# Reading a nanobody interface with a YhcG domain

The target is a YhcG N-terminal domain-containing protein from Xylanibacter, possibly just one domain of it: MEEVGKYAQPEAQMLIEDLRQIVKQARIHVAATANYELTMMYWHIGERINRDLLGNQRVEYGKQIVTQVATQLQEEYGKRGFETRNIRRMMQFASLFT

The starting binder is a 124-residue nanobody: EVQLVESGGGLVQPGGSLRLSCAASGRTDSIDIMGWYRQAPGKGRELVAGITPALGMPGYADSVKGRFTISRDNAKNTLYLQMNSLRPEDTAVYYCAFLDDRYGRLTVTDFDYWGQGTLVTVSS

Here is the predicted structure of the unmutated complex.
Amino acid sequence: MEEVGKYAQPEAQMLIEDLRQIVKQARIHVAATANYELTMMYWHIGERINRDLLGNQRVEYGKQIVTQVATQLQEEYGKRGFETRNIRRMMQFASLFT
Amino acid sequence: EVQLVESGGGLVQPGGSLRLSCAASGRTDSIDIMGWYRQAPGKGRELVAGITPALGMPGYADSVKGRFTISRDNAKNTLYLQMNSLRPEDTAVYYCAFLDDRYGRLTVTDFDYWGQGTLVTVSS
């Protein structure tokens, strides 16, 4: 008698599981969309800097430009993501994955 | 110096799945951009998927989008390729490739380290 009364209503359990899937899929989509947009932003930053350096053979000039870009972007948008190493990653990413 | 060893290749039926692994050893502290390439018989090597640890979502060739997933294990310096819904045209030798950033280069034209490859055969 008590064992039968302990089981949740099947329709409520199905509803809760459906709602879990709705929430899970929305959260996955939001995270994927944000990651995609950041990745595309980084690709475009890298590509744009690479285009600016086209034809310039001086490595030191390129390093100076990258440092200036990193400093300016950090001042405007915060240090996270715009460190000099990440700017180089964006340039390398754009050059390897066209 | 970095050494890459692929594993996980084999014979599989169409629609099947395989998971490739690429173990990196040696001086891996400056390794950053990584990718999987494949080369079918008589064809050139083509990009399948690429990833950077710091830049977000991986990139995929159109022919594998939705079927393949690139990932990594940061603790073990291992790169993975999960291949689902395999087709005969996925038959190729699969290579992993790693870029070394220790020299501070601004642009690059190719990866620094390549594995020797693992054969994937999808046969109906």
């Amino acid at each position: 008698m008590e064992e039968v009364g302990k089981y949740a209503q099947p329709e409520a359990q199905m509803l809760i599981e459906d709602l879990r899937q709705i929430v899970k899929q929305a959260r996955i989509h939001v995270a994927a969309t944000a990651n995609y947009e950041l990745t595309m932003m980084y690709w475009h930053i890298g590509e744009r800097i690479n285009r600016d350096l086209l034809g310039n053979q001086r490595v030191e000039y390129g390093k100076q430009i990258v440092t200036q870009v990193a400093t300016q972007l950090q001042e405007e948008y915060g240090k996270r993501g715009f460190e000099t190493r990440n700017i180089r990653r964006m340039m390398q990413f754009a050059s390897l994955f066209t | 110096e970095v050494q890459l060893v692929e594993s996980g290749g084999g014979l599989v039926q169409p629609g099947g799945s395989l998971r490739l692994s690429c173990a990196a050893s040696g001086r891996t502290d400056s390794i950053d951009i990584m990718g999987w390439y494949r080369q079918a018989p008589g064809k050139g090597r083509e990009l399948v998927a690429g990833i950077t640890p710091a830049l977000g979502m991986p990139g995929y060739a159109d022919s594998v989008k939705g079927r393949f997933t690139i990932s990594r294990d940061n603790a073990k310096n291992t790169l993975y390729l999960q291949m689902n819904s395999l087709r005969p045209e996925d038959t190729a030798v699969y290579y992993c490739a790693f870029l070394d950033d220790r020299y501070g280069r601004l642009t690059v034209t190719d990866f620094d380290y390549w594995g020797q490859g693992t054969l994937v055969t999808v046969s109906s």

The site is mostly helical. The target offers a basic cluster (Arg85, Arg88, Arg89), a nearby Gln92, and hydrophobic side chains including Tyr42, Met90, Phe93, Leu96 and Phe97. The nanobody meets it with all three CDR loops and a little framework.

Numbering is sequential along each chain and follows no antibody scheme. Every structure and outcome here comes from computation, not experiment. Each mutant is built on the running best and compared with it.

## CDR3 and the helix around target Gln92

Is p.Asp110Pro harmful or helpful to the complex? Binder Asp110, in CDR3, only grazes target Leu96.

Result: Predicted to be harmful, so the starting design stays. The mutant cannot be placed reliably on the target. Proline restricts the backbone and removes an amide hydrogen, which may disturb the loop's shape.

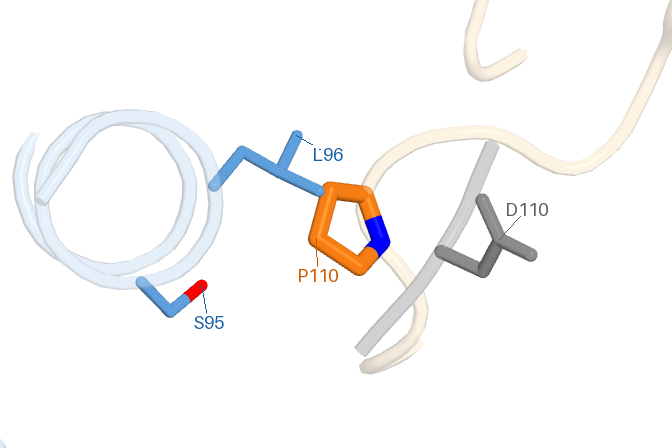
The p.Asp110Pro mutant is laid onto the earlier design's pose near target Ser95 and Leu96, with the old side chain gray, the new one orange and target residues blue. Only one of the repeated predictions is pictured each time, with dashes for its possible hydrogen bonds; the text follows the consensus of the predictions, so the two can differ.

Should we expect p.Thr107Leu to boost binding? Binder Thr107 brushes target Asn50 and Met91.

Result: No, expect about the same binding, and Thr107 stays. The leucine rests against target Asn50 and Leu53, but this extra contact apparently adds little.

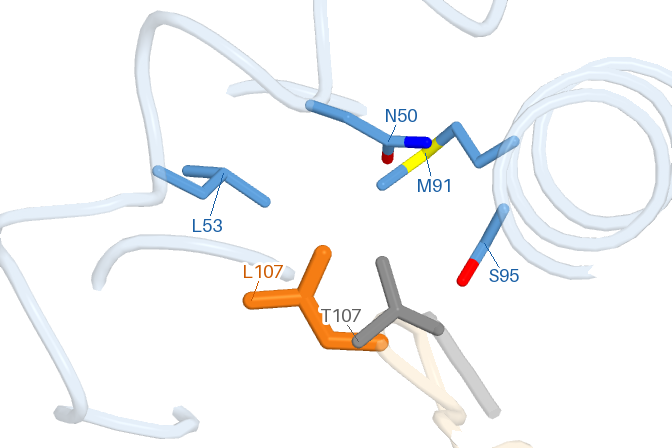
The p.Thr107Leu substitution is shown with target Asn50, Leu53, Met91 and Ser95.

Is binding enhanced by p.Leu99Phe + p.Val108Leu? Both original CDR3 residues lie against target Gln92. Val108 also meets target Leu96 and forms a backbone hydrogen bond with Ser95.

Result: Yes, predicted binding is enhanced, and this becomes the running best. Both new side chains contact Gln92, although position 108 loses its other contacts in this model. Elsewhere, binder Leu47 gains target Leu96, binder Met57 trades target Asn35 for Tyr42 and Phe93, and binder Ile33 leaves target Leu96 and Phe97. The larger side chains may reseat the nanobody, but this mutant cannot divide the credit between them.

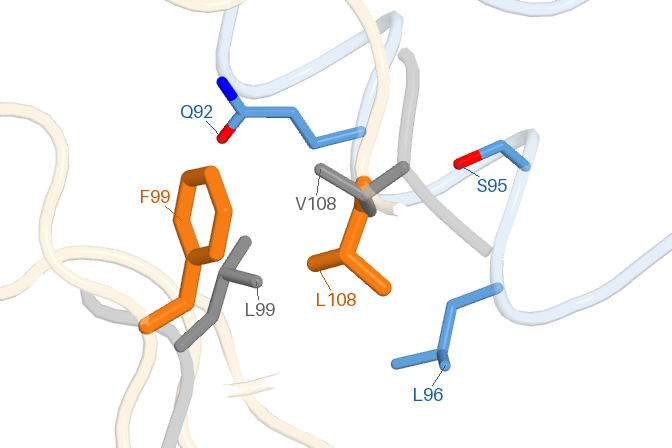
The pair p.Leu99Phe + p.Val108Leu is shown with target Gln92, Ser95 and Leu96.

## Around the target's arginines and aromatic rings

Does p.Thr52Val + p.Gly104Asn improve binding, or is it a liability? Binder Thr52, in CDR2, leans on target Arg89, while Gly104, in CDR3, hardly reaches target Lys63 and Arg88.

Result: It improves predicted binding, and both substitutions are carried forward. Val52 keeps Arg89 and adds target Phe93, while Asn104 lies against Arg88 and hydrogen-bonds to it. Replacing a hydroxyl with a methyl plausibly suits the aromatic ring, and an amide gives arginine a polar partner. Either or both could be responsible.

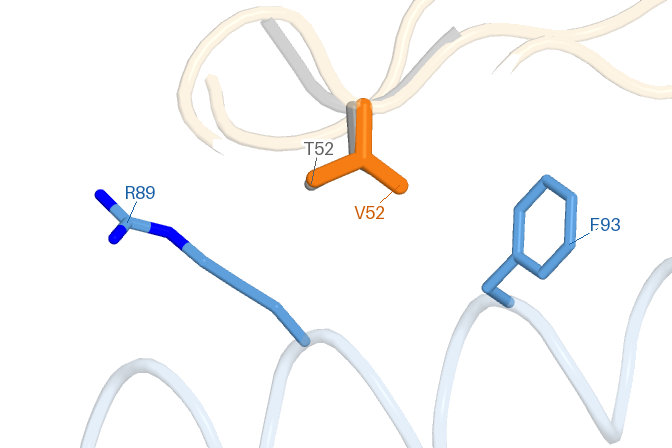
The p.Thr52Val substitution appears beside target Arg89 and Phe93.

Is p.Ile33Glu + p.Leu108Phe harmful or helpful? Binder Ile33, in CDR1, contacts target Gln92, and in the running best Leu108 touches both Gln92 and Leu96.

Result: Very harmful in the prediction, and the pair is dropped. No dependable arrangement of the complex emerges. A partly buried charge at 33 or an oversized ring at 108 could be to blame.

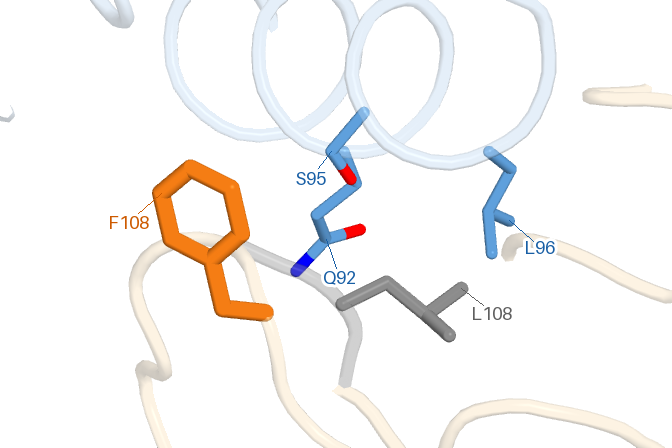
The p.Leu108Phe substitution appears with target Gln92, Ser95 and Leu96.

Should we expect p.Gly56Tyr to boost binding? Binder Gly56, in CDR2, makes only glancing contact with target Thr39.

Result: No, expect essentially no change, and glycine stays. Tyrosine also just skims Thr39, which suggests that the ring finds no useful surface.

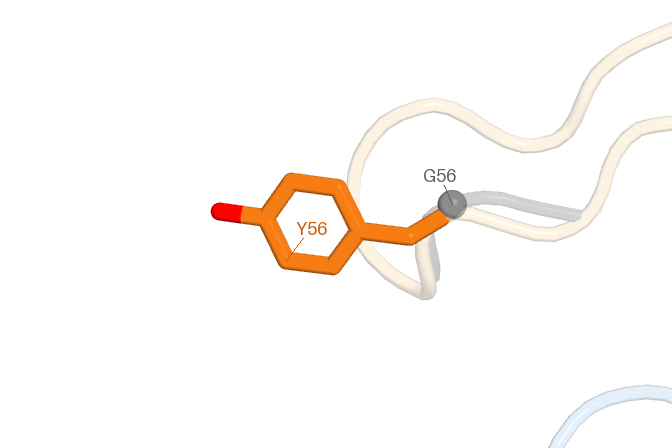
The p.Gly56Tyr substitution is shown with no target residue close enough to draw.

Is binding enhanced by p.Ala54Asp + p.Met57Glu? In CDR2, Ala54 sits against target Arg89, and Met57 against target Thr39, Tyr42 and Phe93.

Result: No, predicted binding is diminished, and neither is kept. Asp54 only brushes target Asn86 and Arg89, forming no salt bridge. Glu57 touches target Asn35 and Thr39, with a hydrogen bond to the first and a backbone hydrogen bond to the second, but leaves both rings. Although binder Leu55 picks up Phe93, among other shifts, the new contacts probably fail to repay the lost nonpolar packing and the cost of stripping water from carboxylates.

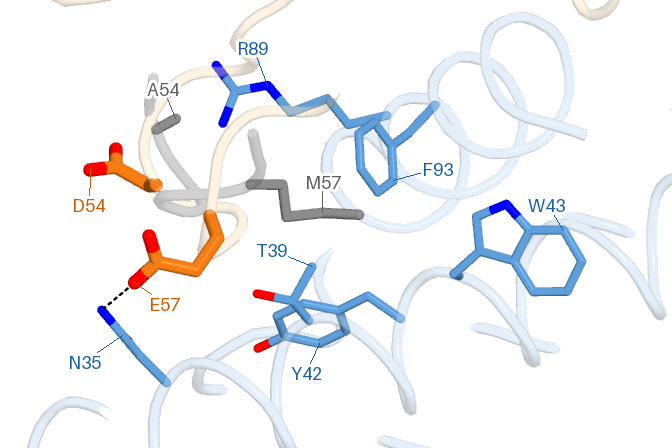
The pair p.Ala54Asp + p.Met57Glu is shown with target Asn35, Thr39, Tyr42, Trp43, Arg89 and Phe93.

Does p.Asp29Glu + p.Asp32Glu improve binding, or is it a liability? In CDR1, Asp29 grazes target Arg85. Asp32 forms salt bridges with target Arg85 and Arg89 and nestles against the latter.

Result: It's a predicted liability, so both aspartates stay. Glu29 has no consistent target contact, and Glu32 keeps the salt bridges without the snug fit against Arg89. Binder Leu106 also loses target Met91. Since charge is unchanged, the extra length at one or both positions is the likely problem.

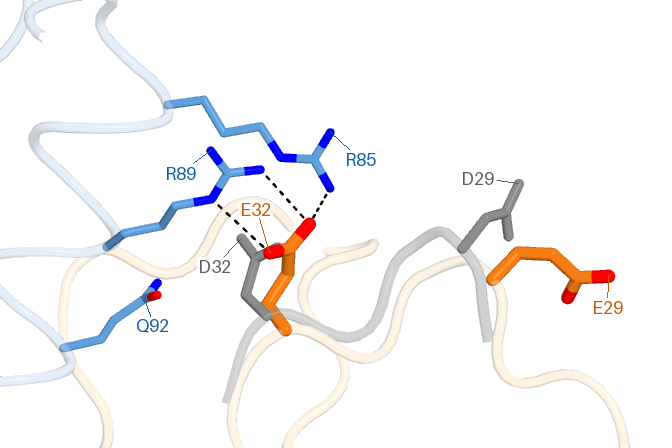
The pair p.Asp29Glu + p.Asp32Glu appears with target Arg85, Arg89 and Gln92.

Is p.Asp32His + p.Gly59Glu harmful or helpful? Binder Asp32 pairs with those same arginines, while Gly59, in CDR2, lightly touches target Phe93 and Phe97.

Result: Predicted to be severely harmful, and the pair is discarded. The modelled complex is too uncertain to read contacts from. Histidine removes a negative charge beside the arginines and glutamate adds one near hydrophobic rings, so either could be costly.

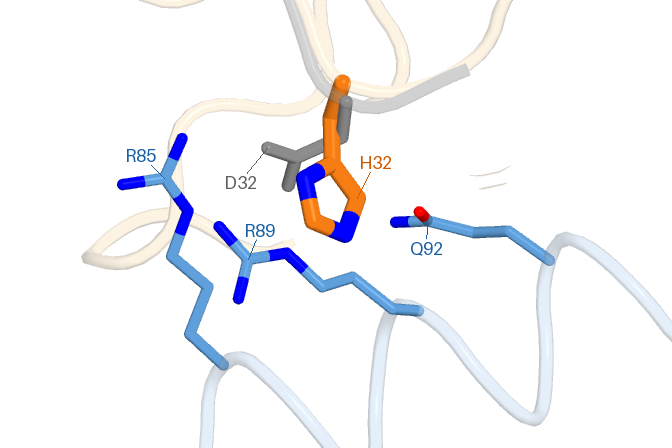
The p.Asp32His substitution is shown with target Arg85, Arg89 and Gln92, the mutant laid onto the earlier design's pose.

## CDR3 side chains near target Gln92

Should we expect p.Phe99Leu to boost binding? Binder Phe99 rests on target Gln92, and this substitution restores the starting residue while keeping Leu108.

Result: No, expect a decline, and Phe99 stays. Leucine still touches Gln92, but binder Leu108 loses that contact and binder Leu106 loses target Val66 and Met91. New contacts from binder Ile33 to target Leu96 and binder Asn104 to target Lys63 do not appear to compensate. This isolates a contribution from Phe99, whose ring may brace the rest of CDR3.

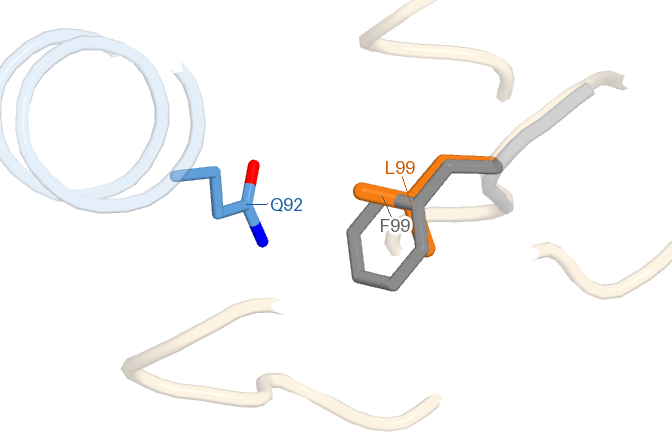
The p.Phe99Leu substitution is shown beside target Gln92.

Is binding enhanced by p.Phe99Asn + p.Thr107Ile? Binder Phe99 lies against target Gln92, which Thr107 now just grazes.

Result: No, computed binding is diminished, and the running best stands. Asn99 scarcely reaches Gln92, while Ile107 settles against target Ser95. Losing the ring is a plausible cause, consistent with the leucine reversion, though isoleucine's effect is not isolated.

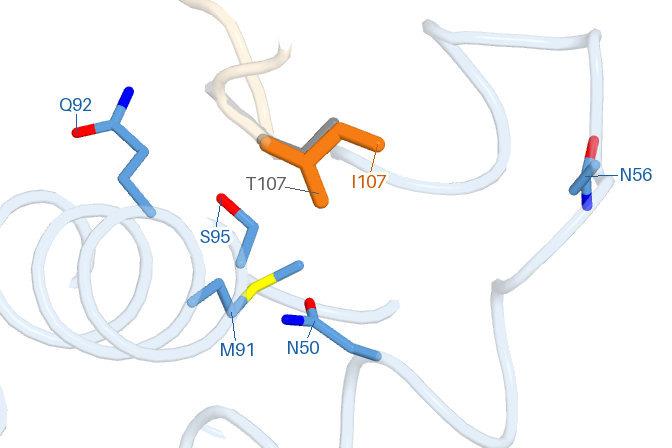
The p.Thr107Ile substitution appears with target Asn50, Asn56, Met91, Gln92 and Ser95.

## Nonpolar loop residues and their neighbors

Does p.Pro58Ile improve binding, or is it a liability? Binder Pro58, in CDR2, has only marginal contact with target Thr39 and Phe93.

Result: It improves predicted binding, and Ile58 joins the running best. Isoleucine touches the same residues just as lightly, so the contacts do not explain the gain. Removing proline's backbone constraint might let CDR2 settle better.

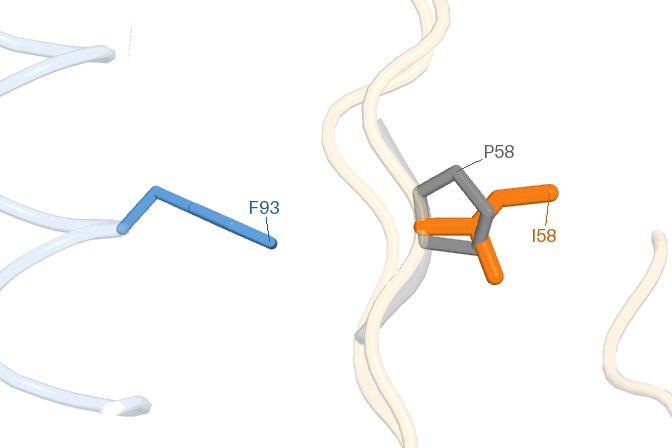
The p.Pro58Ile substitution is shown near target Phe93.

Is p.Leu55Phe + p.Leu106Ser harmful or helpful? Binder Leu55, in CDR2, nests among target Tyr42, Asn86, Arg89 and Met90. Binder Leu106, in CDR3, fits among target Gly62, Lys63, Val66, Arg88 and Met91.

Result: Strongly harmful by prediction, so both leucines stay. No trustworthy binding geometry is found. Phenylalanine may crowd one pocket while serine underfills the other, but their effects cannot be separated.

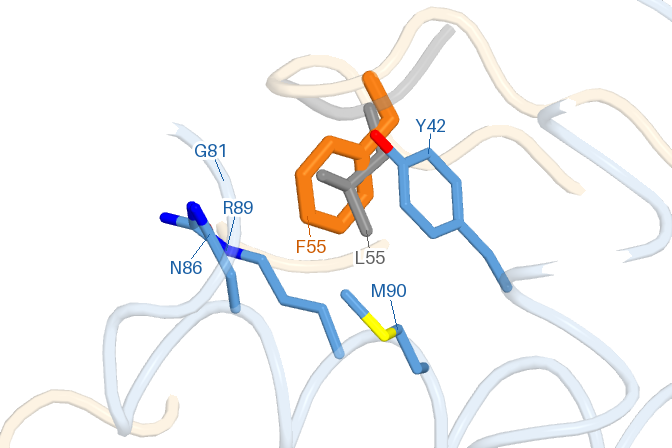
The p.Leu55Phe substitution appears with target Tyr42, Gly81, Asn86, Arg89 and Met90.

Should we expect p.Leu106Glu + p.Thr107Ile to boost binding? Binder Leu106 occupies the pocket just described, bordered by target Lys63 and Arg88, while Thr107 skims target Gln92.

Result: No, expect a decline, and neither is kept. Glu106 retains only target Gly62 and Lys63, and Ile107 finds no lasting contact. Binder Leu108 gains packing against target Ser95, but binder Leu55 and Asn104 lose theirs against target Arg89 and Arg88 respectively, and binder Arg105 loses its backbone hydrogen bond with Gln92. Despite its basic border, the pocket seems to prefer a hydrophobic occupant, although Ile107 may share the blame.

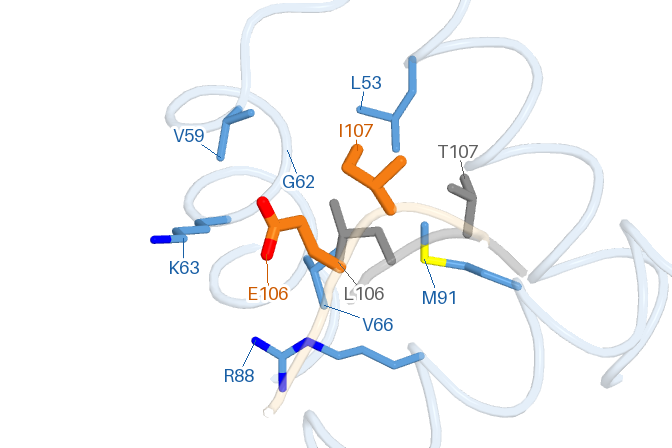
The pair p.Leu106Glu + p.Thr107Ile is shown with target residues including Gly62, Lys63, Val66, Arg88 and Met91.

Is binding enhanced by p.Met34Lys? Binder Met34, in CDR1, has no persistent contact with the target.

Result: No, predicted binding is essentially unaltered, and Met34 stays. Lysine does not engage the target either. Binder Asp32 loses its salt bridge to target Arg85 and binder Leu106 loses target Met91, a hint that not every modelled contact is essential.

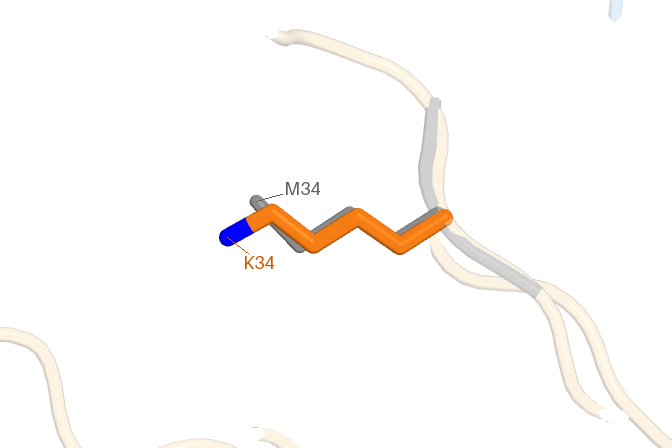
The p.Met34Lys substitution appears with no target residue near enough to draw.

Does p.Leu55Thr + p.Arg105His improve binding, or is it a liability? Binder Leu55 contacts target Tyr42, Asn86, Arg89 and Met90, while Arg105 makes a backbone hydrogen bond with target Gln92.

Result: It's a major predicted liability, and the pair is dropped. Thr55 keeps only Tyr42, whereas His105 preserves the backbone bond. Binder Met57 and Asp101 gain packing against target Arg89 and Arg85 respectively, but binder Asp32 loses its bridge to Arg85 and binder Leu108 its backbone bond with target Ser95. An underfilled pocket at 55 is the likeliest explanation, though histidine may contribute.

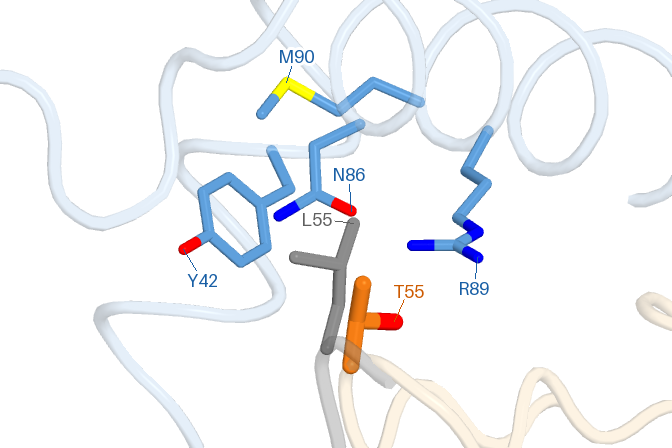
The p.Leu55Thr substitution is shown with target Tyr42, Asn86, Arg89 and Met90.

## The interface as a whole

The best design overall carries p.Thr52Val + p.Pro58Ile + p.Leu99Phe + p.Gly104Asn + p.Val108Leu. It is predicted to be far better than the start, with moderate confidence in its modelled interface.

Its sequence is: EVQLVESGGGLVQPGGSLRLSCAASGRTDSIDIMGWYRQAPGKGRELVAGIVPALGMIGYADSVKGRFTISRDNAKNTLYLQMNSLRPEDTAVYYCAFFDDRYNRLTLTDFDYWGQGTLVTVSS

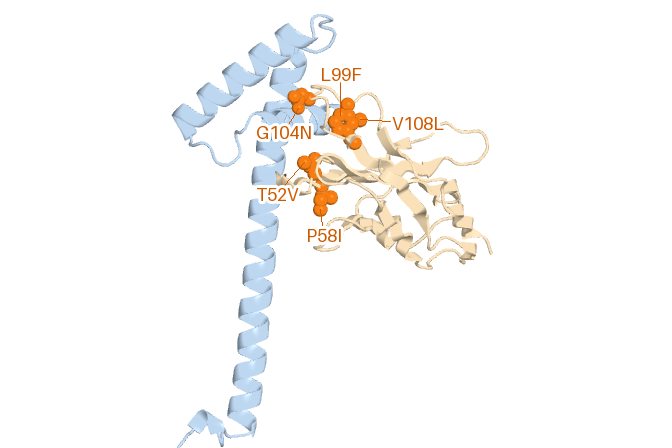
The whole final complex is shown with the target pale blue, the binder pale orange and side chains that differ from the start as orange spheres.

The predictions favor a binder with leucine at 55, against target Tyr42 and Met90, and at 106, against target Val66 and Met91. Around target Gln92 they favor an aromatic ring at binder position 99, accompanied by aliphatic Ile33 and Leu108. Nonpolar Val52 and Met57 cover target Phe93, and binder Leu47 and Phe111 cover target Leu96. Isoleucine is preferred to proline at 58, for no reason visible in the contacts.

The target's arginines are best met by well-placed polar groups: binder Asp32 for Arg85 and Arg89, Asn104 for Arg88, and the never-substituted Asp101 for Arg85 and Arg88.

The predictions discourage adding acids simply because the site is basic, since every mutant with a new carboxylate at 33, 54, 57, 59 or 106 fares worse. They also disfavor proline at 110, a smaller residue at 99, and replacing Asp32 or either pocket leucine. Most of these warnings come from paired substitutions, so they apply most firmly to the combinations tried. Extra bulk alone at 56 or 107 brings no predicted benefit.